Fitting a minibinder to the Shiga toxin A subunit

A surface that mixes greasy and aromatic side chains with charged and polar ones poses a chemical problem: a binder must displace water from the former without stranding the latter. The target here is the Shiga toxin A subunit from Enterobacteriaceae, possibly a single domain of it, and the binder has 70 residues. All structures and changes in binding come from computation, not experiment.

Target sequence: MIKPMYTIIATTLFILPIFSFANDLCFKNLIKEDMCAHASKISSEAGKSLPIKLNDNMSIISINAILNKVLFVARLNYNHEYLSSVYNGDVNVEKKTKSIMQNYSKSSICTNKQTSAFIGLGGEIEYRYVFNDGNVFDTYTITSCE

Starting binder: NPLRDFLKSNPSQPSVIEKLEKEAEEAKEDGDDDLFFVMMAILNAIMAFYAMAMVLEEEEEEEEEEEEEE

Predicted complex (target, then binder):
Amino acid sequence: MIKPMYTIIATTLFILPIFSFANDLCFKNLIKEDMCAHASKISSEAGKSLPIKLNDNMSIISINAILNKVLFVARLNYNHEYLSSVYNGDVNVEKKTKSIMQNYSKSSICTNKQTSAFIGLGGEIEYRYVFNDGNVFDTYTITSCE
Amino acid sequence: NPLRDFLKSNPSQPSVIEKLEKEAEEAKEDGDDDLFFVMMAILNAIMAFYAMAMVLEEEEEEEEEEEEEE
Repeated sequence: MIKPMYTIIATTLFILPIFSFANDLCFKNLIKEDMCAHASKISSEAGKSLPIKLNDNMSIISINAILNKVLFVARLNYNHEYLSSVYNGDVNVEKKTKSIMQNYSKSSICTNKQTSAFIGLGGEIEYRYVFNDGNVFDTYTITSCE
Repeated sequence: NPLRDFLKSNPSQPSVIEKLEKEAEEAKEDGDDDLFFVMMAILNAIMAFYAMAMVLEEEEEEEEEEEEEE
């Protein structure tokens, strides 16, 4: 015969992790700011400007909120094979290029008041670059300005 | 801020940056602090993208166009 005690324990364990997870993501600050709501507002307002052409070979094609994260997706007008041919297959140039891009994005986000505050209150910003065949060139998430 | 300085010195600033700056200024003048915060956050995030686009553009070009960007 199944005892009620086992049912109660199982339900409690299931509920506790879910509740704790939701609180940790949207309210990672002491002032009770809902960073999931902020991320949603940022993505909905920014989405009104899409697509955003950055240059002849790169455009921002989507901006979405995923809980406390704002995800920016840029599309490149070429594939990895073309980009690799530009630097003659030198994987060290590719790695350095990604590092430079990541450092610039973090520096820009962390030196500006509004984006730095968004990160400091528990928001996240992710930059994702996809080739024209859908393969990912790079993804980088800024979770801290420390 | 090297990117901000570059964009300020570039004679053909992208129109989306001008639009976002105007919308942020209007929100500030209206006293809408929440909208101002959002517009500035968007502007700053997109400016970081321009830095990344510039880095990749430099890797893509091997001809005279590189000299025109300086």

The starting design has no reliable modelled position on the target. Each mutant is compared with the parent, meaning the best design so far, and every substitution is in the binder.

What does V16A, in the second helix, do?

Prediction: The mutant ranks lower. Alanine offers less nonpolar surface than valine, but neither design docks convincingly, so contacts cannot explain the result.

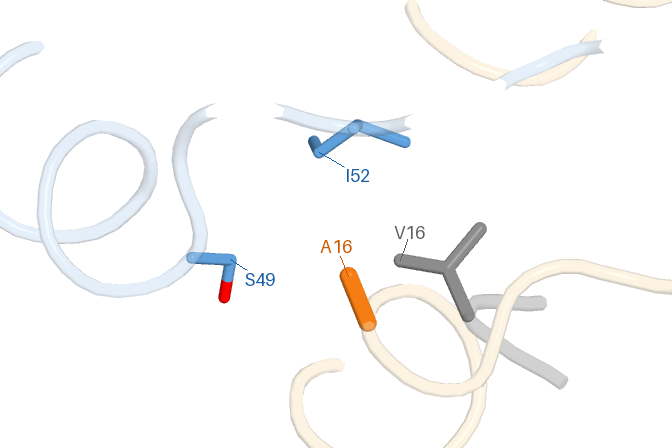
V16A near target S49 and I52, with the old side chain gray, the new one orange and target residues blue. The close-ups each come from a single predicted structure, whose polar contacts are dashed; some don't hold up in repeat predictions, and the text doesn't count them.

How do V38L, F49S and E60R, all in the third helix, fare together?

Prediction: The trio ranks lower. It enlarges an aliphatic side chain, trades an aromatic ring for a hydroxyl and reverses a charge. With placement still uncertain, none can be singled out.

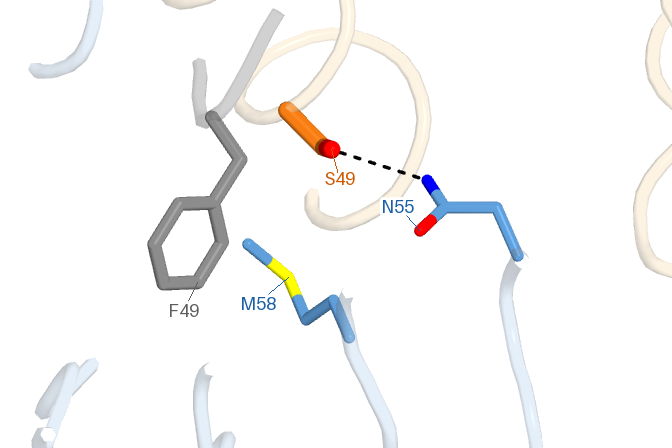
F49S with target N55 and M58.

What follows from V55L, further along that helix?

Prediction: This mutant ranks below the parent. Leucine is longer and branches farther from the backbone, but there is no dependable binding geometry to show why that matters.

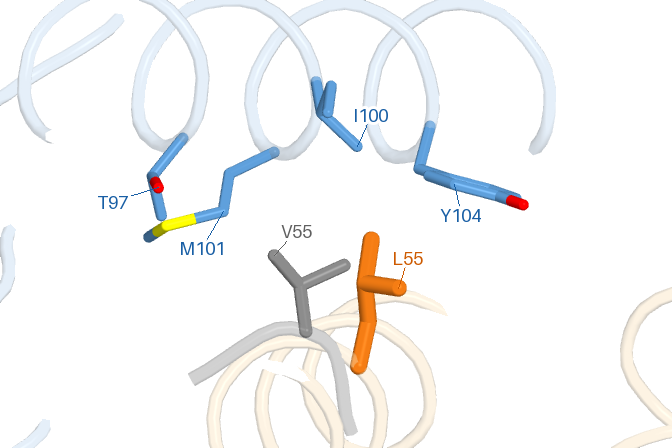
V55L with target T97, I100, M101 and Y104.

And M54A, one position earlier?

Prediction: The modelled interface improves, and this mutant becomes the parent. The binder now has a credible position on the target, although its A54 makes no consistent contact there. The benefit may be indirect, with small, helix-friendly alanine letting the helix settle.

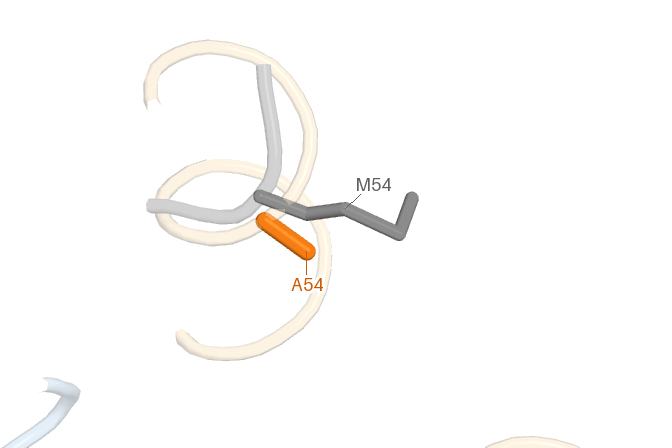
M54A, with no target residue near enough to draw.

What happens with V38A, E60N and E64R?

Prediction: The modelled interface deteriorates sharply, and the docking becomes unreliable. In the parent, V38 rests against target K41, I42 and E45, E60 lies against and hydrogen-bonds to target Y78, and E64 grazes target Y82. Lost packing or altered charge could each contribute.

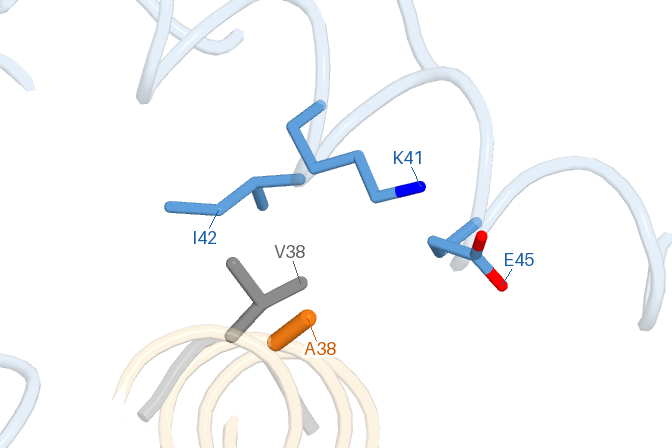
V38A with target K41, I42 and E45.

How does the third helix respond to I46W?

Prediction: The mutant ranks far lower and has no settled placement. Binder I46 only brushes target I52, I60 and F72. Such light contact need not mean spare room, and tryptophan's rigid double ring is probably too large.

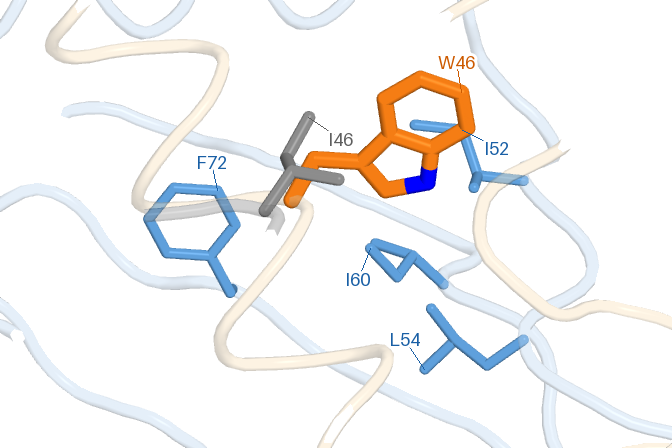
I46W with target I52, L54, I60 and F72.

What is the effect of A53M?

Prediction: A large deterioration of the modelled interface follows, leaving the binder's position in doubt. Binder A53 nestles against target L54 and M58 and makes a backbone hydrogen bond to target N55. A long methionine plausibly prevents this close approach.

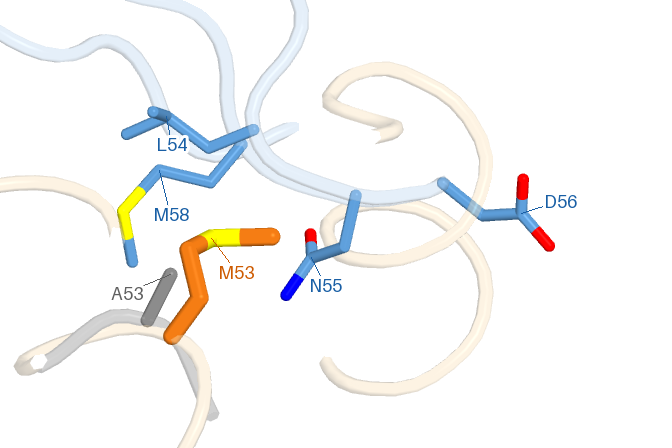
A53M with target L54, N55, D56 and M58.

Where does N44K leave the design?

Prediction: It ranks much lower, without a trustworthy docking. Binder N44 touches target N112 and hydrogen-bonds to target Q114. Its short amide can both donate and accept hydrogen bonds, whereas lysine is longer, charged and only a donor, which likely suits this polar patch poorly.

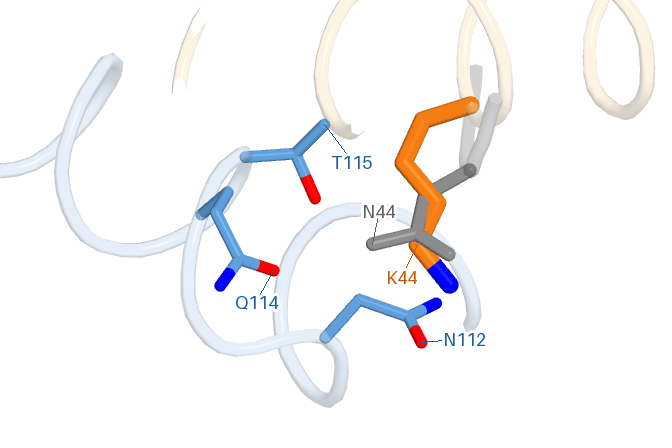
N44K with target N112, Q114 and T115.

What comes of combining A51P, V55A and E57M?

Prediction: The modelled interface deteriorates greatly and loses its defined arrangement. In the parent, A51 has no lasting target contact, V55 meets target I100, M101 and Y104, and E57 skims target N55. Proline may disrupt the helix and alanine may leave a gap, but the effects are not separated.

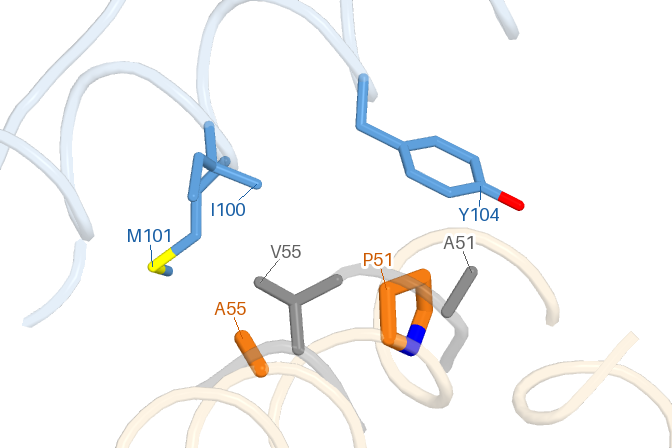
V55A and A51P with target I100, M101 and Y104.

How about V38T, F49M and Y50F?

Prediction: This combination ranks far lower, and its docking is uncertain. Binder V38 had covered target K41, I42 and E45, while F49 lay among target L54, I60, F72, A74, Y127 and Y129. Binder Y50 had touched target I52 and L54 and hydrogen-bonded to the backbone of target K53. Added polarity at 38, a missing ring at 49 and a missing hydroxyl at 50 are all possible causes.

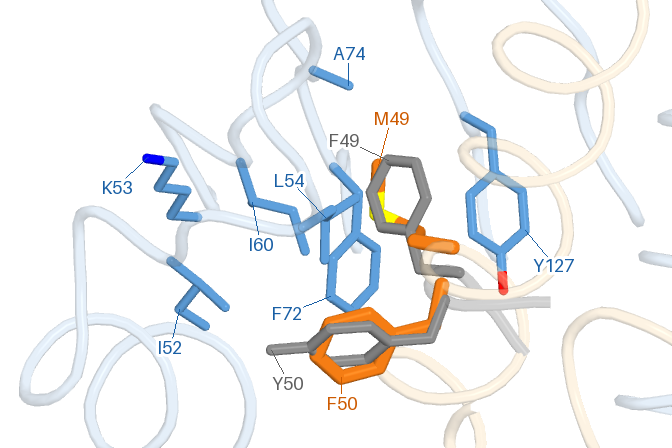
F49M and Y50F with target I52, K53, L54, I60, F72, A74 and Y127.

What does A45V change?

Prediction: The mutant ranks far higher and takes over as parent. Binder A45 touched target F72 and made a backbone hydrogen bond to target Y127. Valine instead presses against both rings, suggesting that its extra methyl groups fill available space. Elsewhere, binder L35 reaches target E45, and binder N44 gains hydrogen bonds to target T115 and the backbone of target S108. Binder M52 loses contact with target S105 and Y127.

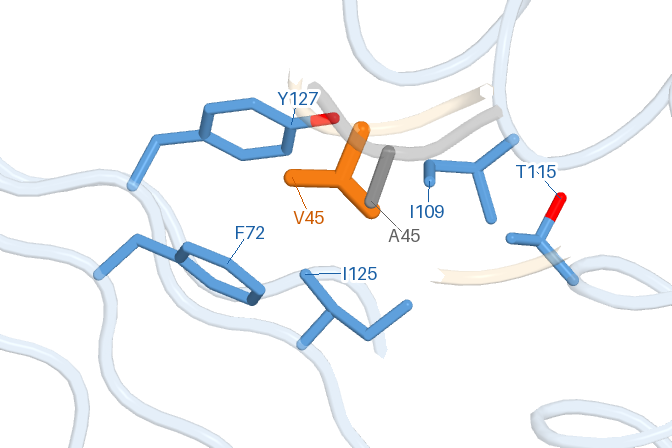
A45V with target F72, I109, T115, I125 and Y127.

What results from M39I, F49L and L56W together?

Prediction: The modelled interface deteriorates severely, and no reliable placement remains. In the parent, M39 meets target E45, F49 occupies its hydrophobic pocket, and L56 lies against target M101 and F137. All the replacements are hydrophobic too, so shape is a likely problem, though the responsible position is unknown.

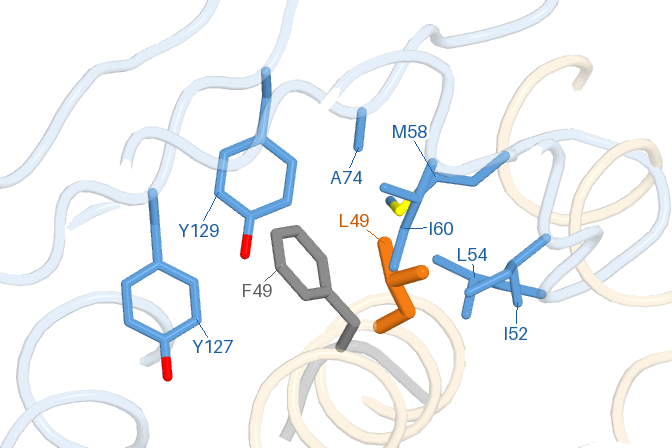
F49L with target I52, L54, M58, I60, A74, Y127 and Y129.

Does E67Q, near the binder's C-terminus, make a difference?

Prediction: The ranking is essentially unchanged, so the parent stays. Glutamate grazes target N88, and glutamine grazes target S85 and V86 as well. The charge seems to matter little at this fringe of the interface.

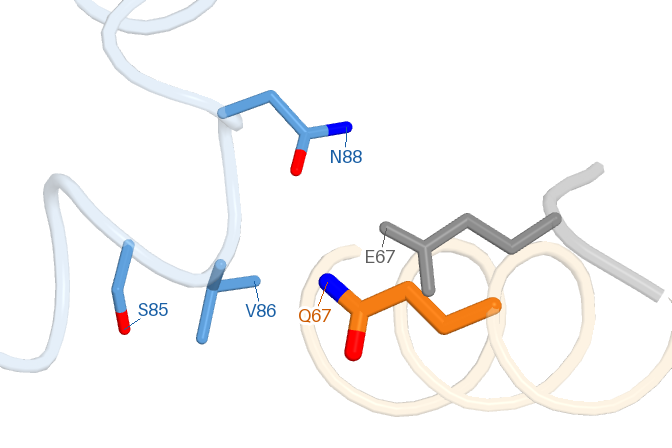
E67Q with target S85, V86 and N88.

How does the set Y50F, V55F and E60I perform?

Prediction: It ranks higher and becomes the parent. Binder Y50 had by now been touching just target L54, and F50 adds target I52. Binder F55 sits firmly against target I100 and M101, which valine only brushed. Binder I60 extends the contact with target V86 to Y78 and L83. Hydrogen bonds also appear from binder E57 to target N57 and from binder E59 to target Y87. Fuller nonpolar coverage is a reasonable explanation, but the credit belongs to the set.

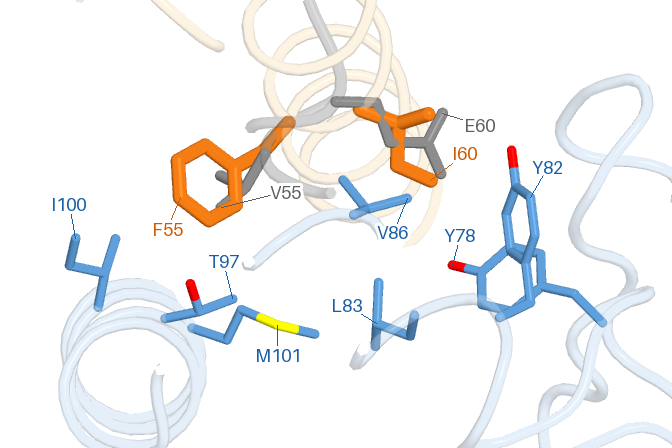
E60I and V55F with target Y78, Y82, L83, V86, T97, I100 and M101.

What does F49M do alone?

Prediction: The mutant ranks about level with the parent, which is retained. Methionine keeps phenylalanine's contacts with target L54, I60, F72, Y127 and Y129, but misses A74. Binder N44 loses a hydrogen bond to target S108, and binder L56 parts from target M101. A flexible hydrophobic chain can apparently stand in for the ring in this parent.

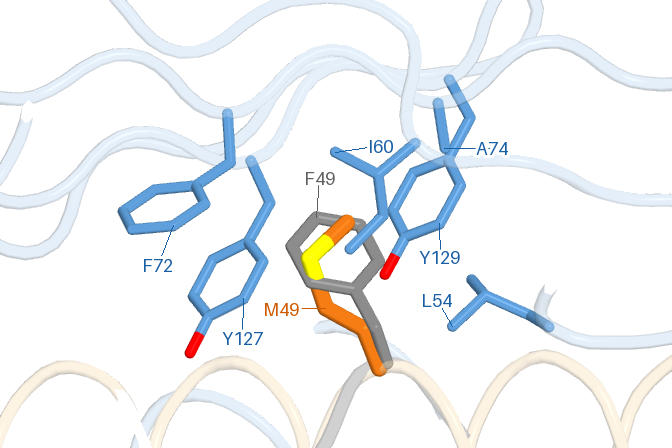
F49M with target L54, I60, F72, A74, Y127 and Y129.

And S12E, in a binder loop?

Prediction: The modelled interface holds roughly steady, and the substitution is not kept. Neither residue contacts the target consistently, so the added charge probably faces solvent.

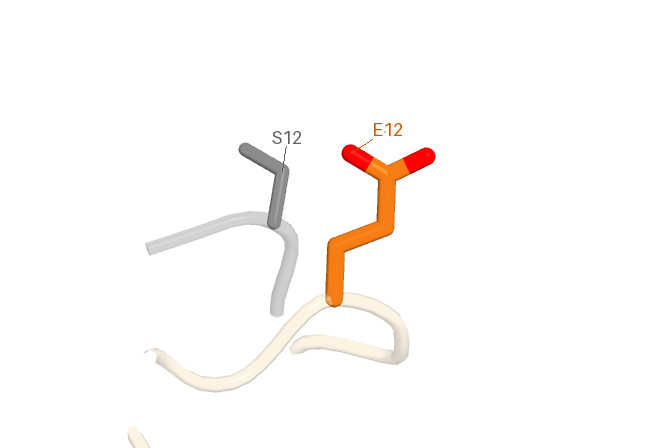
S12E, with no target residue within drawing range.

The best design overall carries M54A, A45V, Y50F, V55F and E60I. It ranks far higher than the start, and its interface is predicted with confidence.

Final binder: NPLRDFLKSNPSQPSVIEKLEKEAEEAKEDGDDDLFFVMMAILNVIMAFFAMAAFLEEEIEEEEEEEEEE

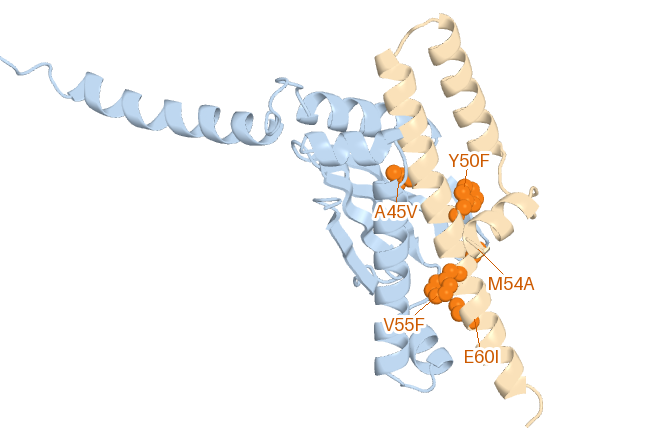
The final complex, with the target pale blue, the binder pale orange and side chains that differ from the start as orange spheres.

The predictions favor a binder whose third helix presents closely fitted hydrophobic side chains to the target's strands. That means valine at binder position 45 against target F72 and Y127, phenylalanine or methionine at 49 in the adjoining pocket, and a small alanine at 53 beside target L54 and M58. Alanine is also preferred to methionine at binder position 54. As a group, binder F50, F55 and I60 are favored for covering the target's nonpolar patches around I52, I100 and V86, respectively.

Polar partners matter alongside this packing. The models favor keeping binder N44 near target S108 and T115, and they show binder E57, E59 and E64 hydrogen-bonding to target N57, Y87 and Y82, respectively. Binder V38 is prudent to keep, although it is never changed alone. The predictions argue against tryptophan at binder position 46, methionine at 53 and lysine at 44, and suggest little to gain from the charge changes tried at 12 and 67.